The target is a lipid A 3-O-deacylase-related protein from Bacillota.

Target sequence: MSRFKWLVVLNILLVCLLGQSSGYASDSQIELWDYTTSNDNERDLDTTSLHILRQISATDHRTLYRGITITRPRGDIFWDDETHNSSAVGAGPVYLLRYEQPQSGKLSAALDVSGGILLYNKKFPYGGQYYNFMWRIGPQLIYRMNEHSYINIGYTLMHVSNGLRTHNPGYDSHGISWGFVAKF

Starting binder sequence: MSSEELTKKLFETVGKYVEKKKNGEDGDDELDEILDLMFDIAETDDPKGMDIIFEAGFIAAAYSDQGAMIIFFMMFAMEYYVMRQNAKKAENQ

Co-folded model of the target and the binder:
Amino acid sequence: MSRFKWLVVLNILLVCLLGQSSGYASDSQIELWDYTTSNDNERDLDTTSLHILRQISATDHRTLYRGITITRPRGDIFWDDETHNSSAVGAGPVYLLRYEQPQSGKLSAALDVSGGILLYNKKFPYGGQYYNFMWRIGPQLIYRMNEHSYINIGYTLMHVSNGLRTHNPGYDSHGISWGFVAKF
Amino acid sequence: MSSEELTKKLFETVGKYVEKKKNGEDGDDELDEILDLMFDIAETDDPKGMDIIFEAGFIAAAYSDQGAMIIFFMMFAMEYYVMRQNAKKAENQ
Repeated sequence: MSRFKWLVVLNILLVCLLGQSSGYASDSQIELWDYTTSNDNERDLDTTSLHILRQISATDHRTLYRGITITRPRGDIFWDDETHNSSAVGAGPVYLLRYEQPQSGKLSAALDVSGGILLYNKKFPYGGQYYNFMWRIGPQLIYRMNEHSYINIGYTLMHVSNGLRTHNPGYDSHGISWGFVAKF
Repeated sequence: MSSEELTKKLFETVGKYVEKKKNGEDGDDELDEILDLMFDIAETDDPKGMDIIFEAGFIAAAYSDQGAMIIFFMMFAMEYYVMRQNAKKAENQ
């Protein structure tokens, strides 16, 4: 059996262990929203996502967060020479890496890179599977309202596919993100 | 293997993977090795371990038809490193 398949099993075990150790001492939490769209010959989808994450590591200019995503893609796809309404609700574990530049005031720039697994209430997109991998990347502008409260707004590219080369309709989308960091 | 030897092997394997992907090849053996090496790095105490994992994983993902999966496991390896360092800190207290 490939070590890759063993790593998938180990990931499931670690997710269970992390759920049991949900008492991570966290210096911050982030609530992040996205609105993205995919509008091409094969996809006419709008996706709203909410990510709720807690800090698990911070060094220099890098913060790693772990949490959950809830996502709501809605719209139409073209499949088998027909247009199908393809909407779902998904959720799953997510990581976020935020690389932030040193600040000289209340404003800073950052790059967000995120990865997650999404499990859906139905196969999504139409013709797909009950699961996808997701990754997002995008620049963010951060405003520090005070020492405990930061907000951000930015741009996000998002890719969703099953990533295992099974039947995989997937999609790419782009849009805006905005969020709030609470520091304790 | 030392973290320096693991790091060299990791980036050599990423280089081979990227070259195969540019030539339209699968590169599945190289991908399996990249994933394994990221976790091998996560098992070291190299203070640059998270940066090494990120750089390797991001480069591999950028050239991959399996990029979202690579990004997820890259970040999983980064969390695994953090869990190990936290466990060692707790043990020493």

All structures and binding effects described here are computed rather than measured, and may be in error.

Round 1 introduces M74V and M75I into helix 4 of the starting binder, the initial template. Met74 has no stable target contact, whereas Met75 rests on target Tyr95, Val113 and Ser114. The pair is predicted to be strongly deleterious and is dropped. No reliable binding pose emerges, possibly because adjacent β-branched residues suit the helix poorly.

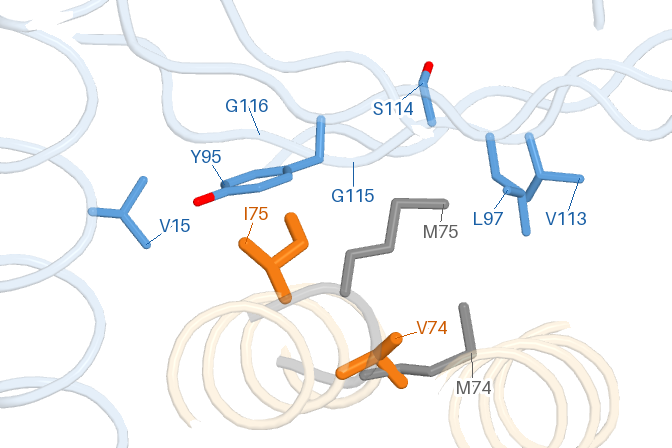
M74V and M75I (old side chains gray, new orange), with target residues including Tyr95, Val113 and Ser114 in blue. Each close-up shows one of several predicted models, with close polar atoms joined by dashes; a bond that most other predictions lack is treated as absent in the text.

Round 2 combines M50Y in helix 3 with E79F in helix 4. Met50 lies against target Arg62, while Glu79 contacts target Ile56, forms a salt bridge with Arg66 and hydrogen-bonds to Tyr95. The predicted effect is strongly deleterious, and the template stands. The variant cannot be placed confidently. Phenylalanine can make neither polar bond of Glu79, a plausible cause, although M50Y may contribute.

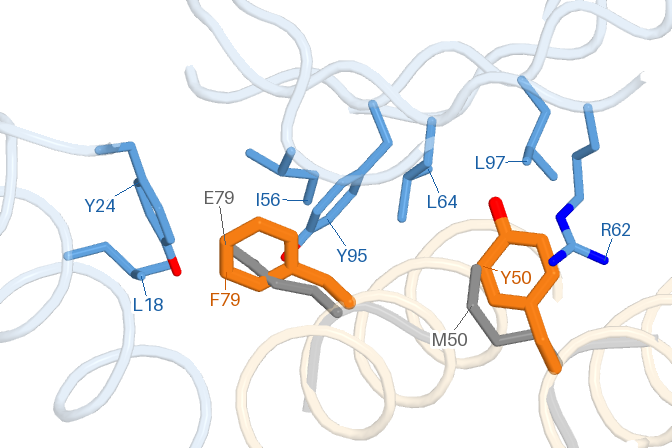
M50Y and E79F, overlaid on the template's pose, with target Ile56, Arg62 and Tyr95.

Round 3 tests D32E in helix 2, where Asp32 has no consistent target partner. The mutation is predicted to be beneficial and enters the template. Glu32 only grazes target Ser2, and binder Phe76 loses contact with target Leu10, so the contacts do little to explain the gain.

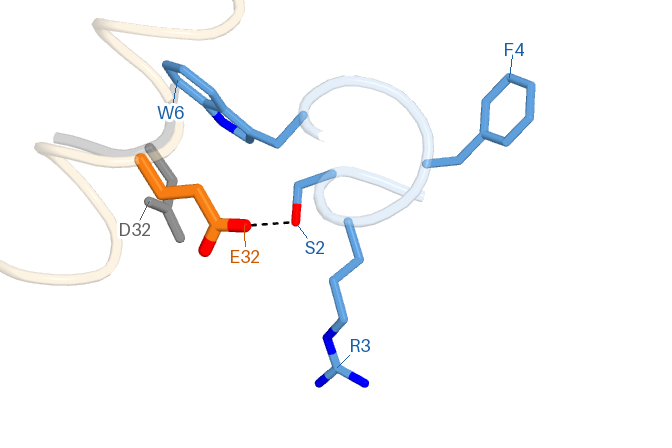
D32E with target Ser2, Arg3, Phe4 and Trp6.

In round 4, E32S replaces the glutamate that grazes target Ser2. This is predicted to be deleterious, so Glu32 stays. Ser32 does hydrogen-bond to target Ser2, suggesting that negative charge here may matter more than that bond.

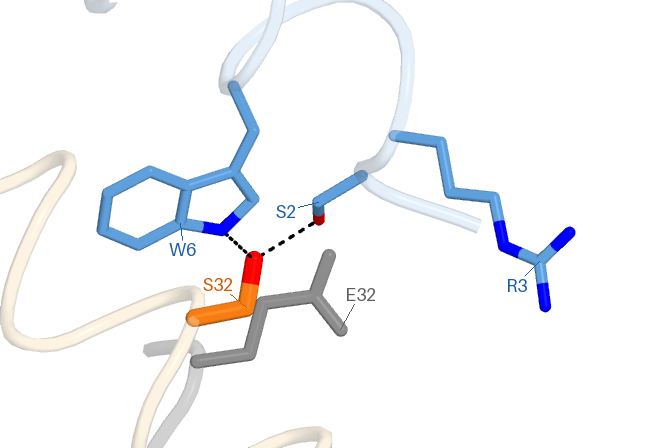
E32S with target Ser2, Arg3 and Trp6.

Round 5 pairs L35I in helix 2 with F73D in helix 4. In the template, Leu35 makes no lasting contact and Phe73 sits against target Phe133. Predicted to be deleterious, the pair is discarded. Ile35 remains unengaged, and Asp73 merely brushes target Phe4. Trading aromatic packing for a charge beside a nonpolar surface is the likely cost, though it is not tested alone.

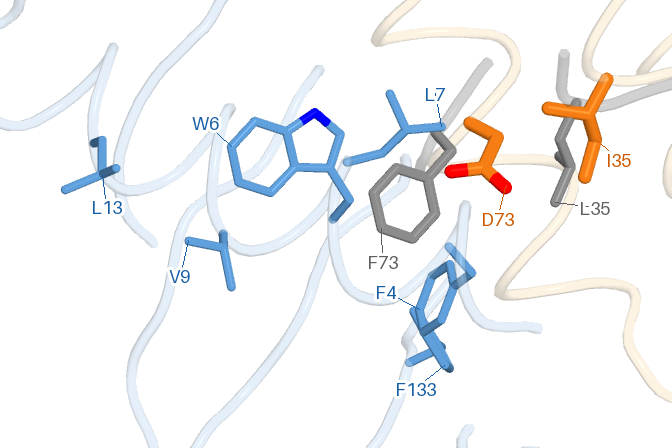
L35I and F73D with target Phe4, Val9 and Phe133.

Round 6 applies F39V to a helix 2 residue that has no stable target contact in the template. The change is predicted to be neutral and is not kept. Val39 is equally uninvolved, which probably explains the tolerance, although binder Phe73 loses its packing against target Phe133.

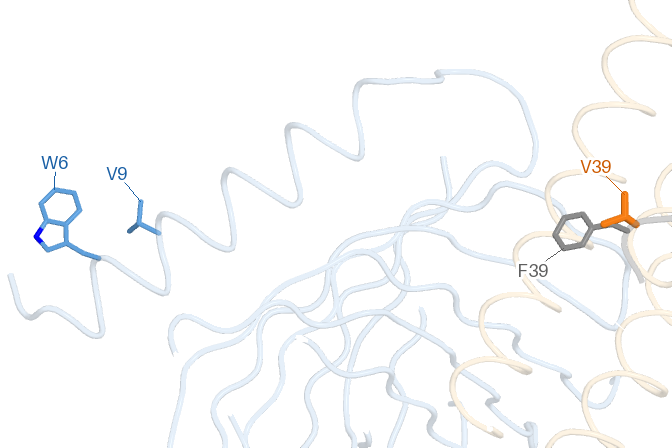
F39V with target Trp6 and Val9.

Round 7 shortens two helix 4 side chains with F76A and E79D. Both original residues touch target Tyr95, and Glu79 also engages target Ile56 and Arg66. The combination is predicted to be beneficial, and both mutations are carried forward. Asp79 preserves the packing, salt bridge and hydrogen bond, Ala76 scarcely reaches Tyr95, and binder Met50 loosens from target Arg62. Smaller residues may let the helix settle better on the target strands, but their separate effects are unknown.

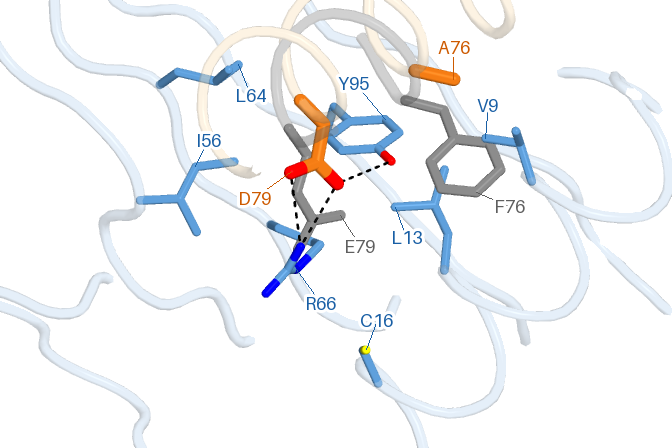
F76A and E79D with target Ile56, Arg66 and Tyr95.

Round 8 brings F54W to helix 3 and I71E to helix 4. Phe54 covers target Leu97 and Tyr99, and Ile71 leans on target Trp135. The variant is predicted to be strongly deleterious and is set aside. Trp54 keeps both partners and adds a hydrogen bond to Tyr99, but Glu71 only skims target Val113 and Trp135. Binder Asp65 and Gln66 lose their bonds to target Arg165, while binder Asp26 gains one. A carboxylate on a hydrophobic patch may outweigh the added bonds.

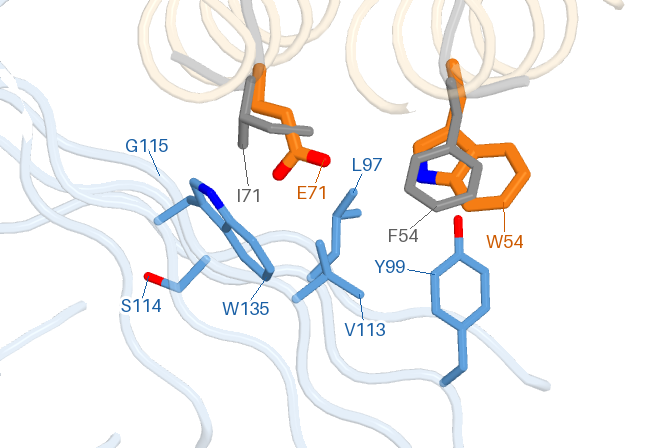
F54W and I71E with target Leu97, Tyr99, Val113 and Trp135.

Round 9 combines F54E, again replacing the ring on target Leu97 and Tyr99, with G67S at a helix 4 position lacking steady contact. Together they are predicted to be beneficial and join the template. Glu54 forms a salt bridge with target Arg62 and a hydrogen bond with Tyr99, while Ser67 hydrogen-bonds to target Trp135. These polar links plausibly outweigh the packing lost by binder Phe58 and Ala68, though neither mutation can be credited alone.

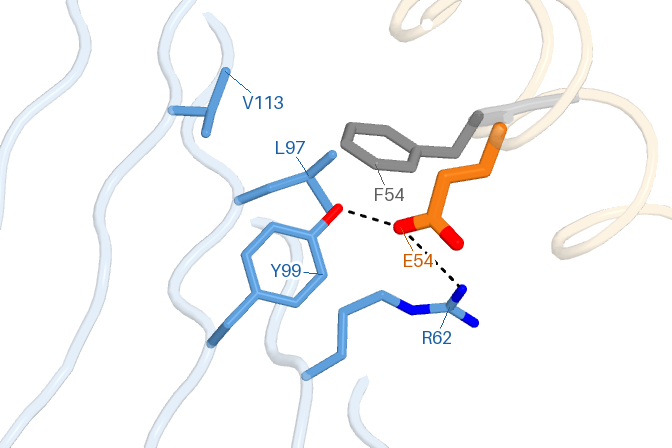
F54E with target Arg62, Leu97, Tyr99 and Val113.

Round 10 tests M69F and M75F in helix 4. Met69 touches target Phe133, and Met75 now spans target Tyr95, Leu97, Val113 and Ser114. The predicted result is neutral, leaving the template unchanged. Phe69 additionally reaches target Trp6, Gly163 and Leu164, and Phe75 exchanges target Val113 for Leu64 and Gly115. Broader contact brings no predicted gain, perhaps because the methionines already fill these sites adequately.

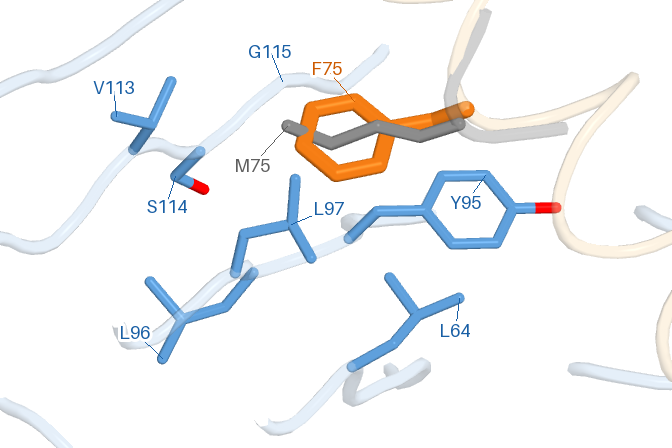
M75F with target Leu64, Tyr95, Leu97 and Ser114.

In round 11, D36H alters a helix 2 residue resting on target Ser2, and M75L alters the methionine spanning target Tyr95, Leu97, Val113 and Ser114. The pair is predicted to be neutral and is not adopted. His36 disengages, while Leu75 retains Tyr95 and Leu97. Hydrophobic coverage of those residues may be sufficient.

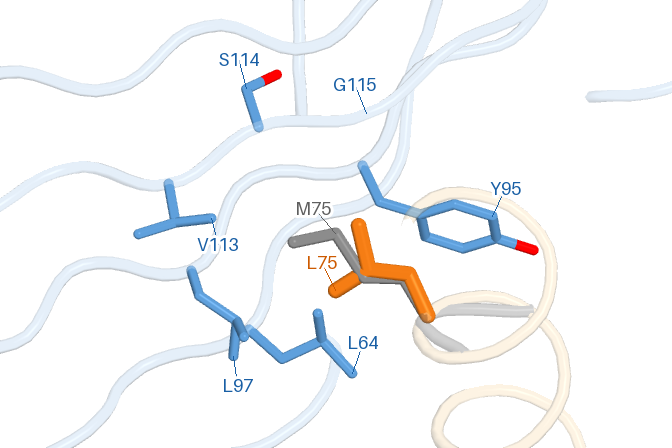
M75L with target Tyr95, Leu97, Val113 and Ser114.

Round 12 introduces D26S and M69Q. Asp26, in a binder loop, forms a salt bridge with target Arg165, and Met69 contacts target Phe133. A neutral effect is predicted, and neither mutation is retained. Ser26 hardly reaches Arg165, while Gln69 still lies on Phe133. The bridge may be dispensable because binder Asp28 and Asp65 also pair with that arginine.

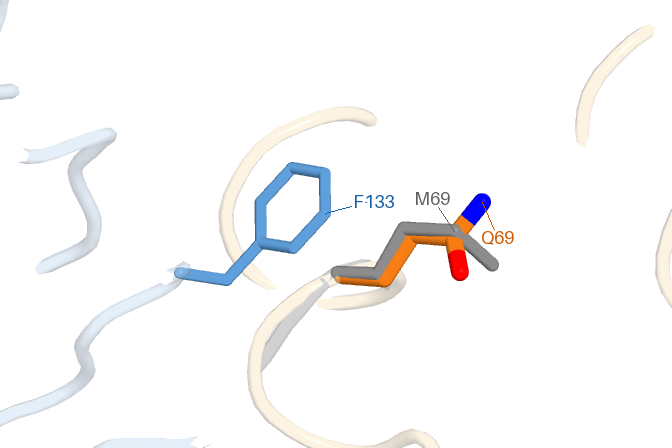
M69Q with target Phe133.

Round 13 pairs E54D with A68I. Glu54 bonds to target Arg62 and Tyr99, and Ala68 in helix 4 sits against target Phe133 and Met134. This variant is predicted to be strongly deleterious and is rejected. Asp54 keeps both bonds, whereas Ile68 now meets target Phe133, Trp135 and His159, and binder Asp28 loses its bridge to target Arg165. Extra bulk at position 68 may shift the binder, although the shorter acid could also contribute.

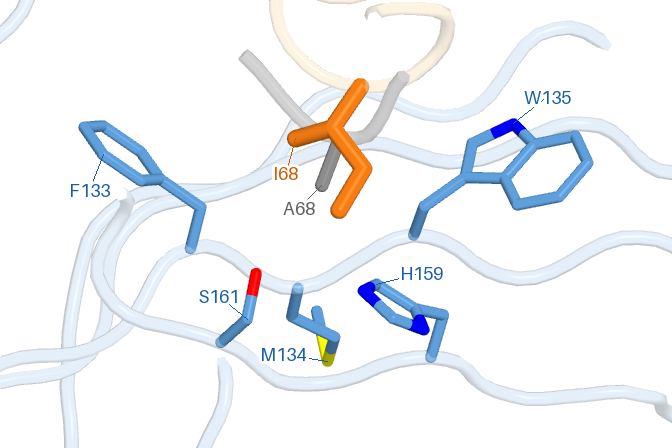
A68I with target Phe133, Met134, Trp135 and His159.

Round 14 examines M50P and M69K. Met50 lightly touches target Ser57, Arg62 and Leu64, and Met69 rests on target Phe133. The mutations are predicted to be neutral, so the template stands. Pro50 grazes Arg62, and Lys69 maintains the Phe133 contact, probably through its aliphatic stem.

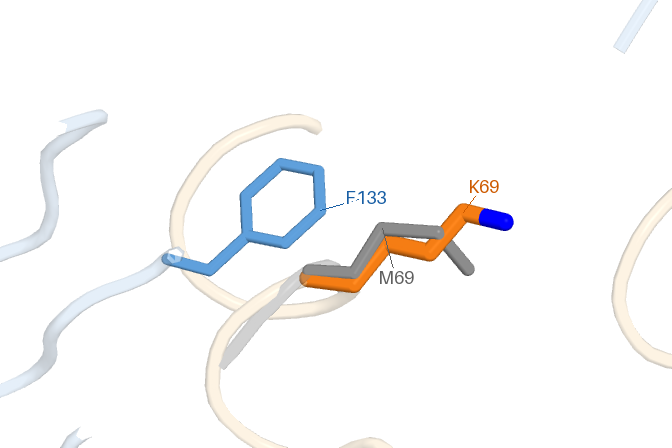
M69K with target Phe133.

Round 15 applies F72Y and M75K to helix 4. Phe72 nestles among target Pro93, Tyr95, Gly116, Ile117 and Phe133, and Met75 covers the adjoining patch around target Leu97 and Val113. The prediction is strongly deleterious, and both are dropped. No dependable pose is obtained. Burying a hydroxyl, a charge or both against this largely nonpolar surface is the likely difficulty.

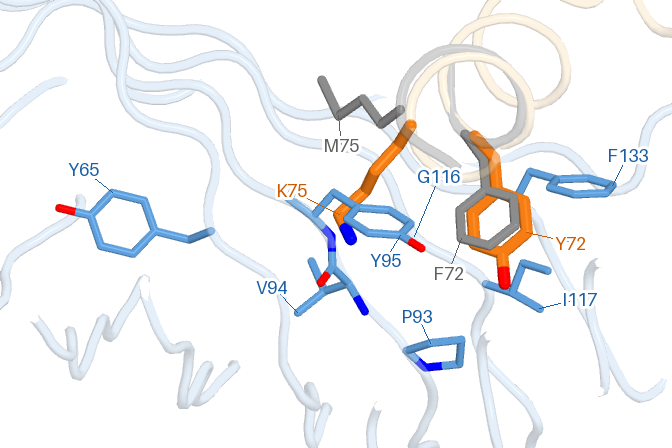
F72Y and M75K, overlaid on the template's pose, with target Pro93, Tyr95, Gly116 and Phe133.

Round 16 combines the reversion E32D with M69Q. In the current template, Glu32 hydrogen-bonds to target Ser2 and Met69 touches target Phe133. The pair is predicted to be neutral and is not carried forward. Asp32 bonds to the backbone of target Met1, and Gln69 keeps Phe133. New helix 2 contacts with target Met1 and Lys5 may explain why the preference seen in round 3 does not recur.

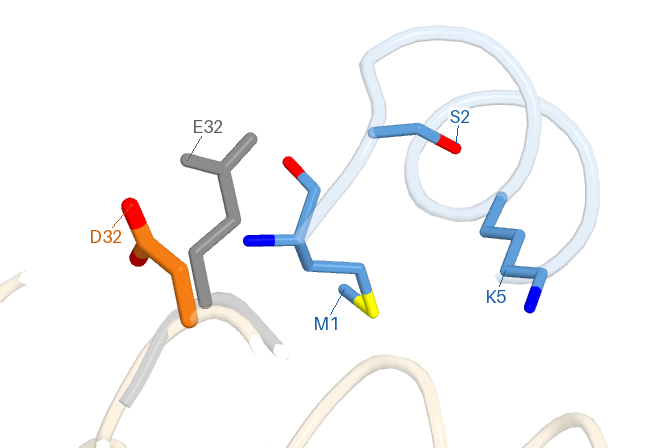
E32D with target Met1, Ser2 and Lys5.

Round 17 tests E32Q and F72A, changing the acid bonded to target Ser2 and the ring lying over target Gly116 and its neighbors. The variant is predicted to be deleterious, and the template is kept. Gln32 contacts and hydrogen-bonds to target Trp6, while Ala72 retains only target Gly116 and Phe133. Vacating the aromatic site probably weakens predicted binding, and the lost charge may add to this.

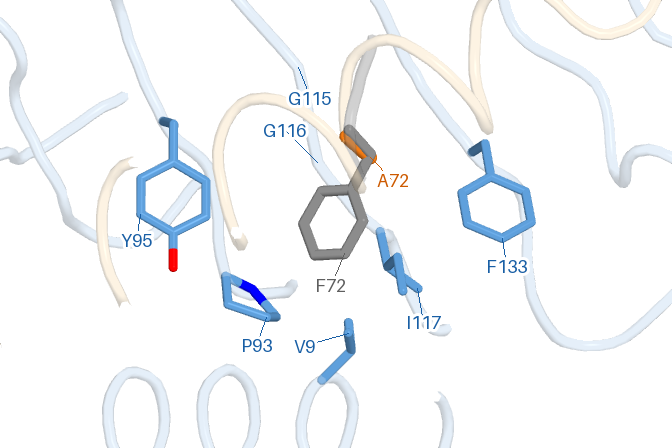
F72A with target Pro93, Tyr95, Gly116, Ile117 and Phe133.

The best design is the round 9 template, carrying D32E, F54E, G67S, F76A and E79D. Together these are predicted to be strongly beneficial relative to the start, and the interface is modelled with confidence.

Final binder sequence: MSSEELTKKLFETVGKYVEKKKNGEDGDDELEEILDLMFDIAETDDPKGMDIIEEAGFIAAAYSDQSAMIIFFMMAAMDYYVMRQNAKKAENQ

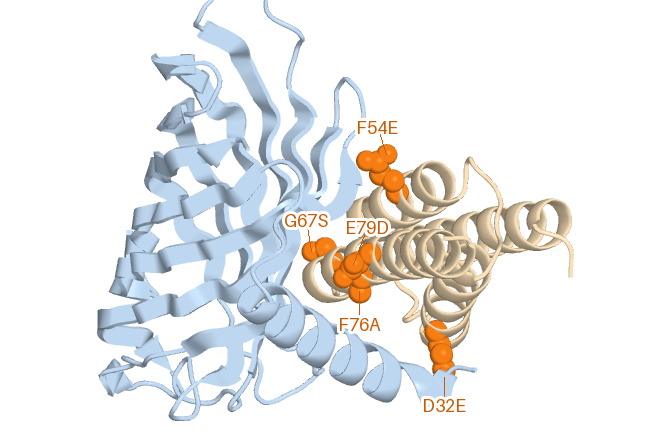
The final complex, with the target pale blue, the binder pale orange and the side chains that differ from the start as orange spheres.

Against this target, the predictions favor a binder whose helix 4 lays a nonpolar face across the strands bearing target Tyr95, Leu97, Phe133 and Trp135. That face has a small Ala68, a hydrophobic Ile71, phenylalanines at 72 and 73, and methionine, leucine or phenylalanine at 75. Polar partners surround it: Asp79, alongside a small Ala76, for target Arg66 and Tyr95; Glu54 for target Arg62 and Tyr99; and Ser67 for target Trp135. An acid at binder position 32 suits the target's N-terminus, and binder aspartates complement target Arg165. Binder positions 26, 36, 39 and 69 tolerate the substitutions tried. Although most of the evidence comes from paired mutations, the predictions disfavor charge at binder positions 71, 73 and 75, bulk at 68, β-branching at 74 and 75, replacement of Phe72, and loss of the acids at 32 and 79.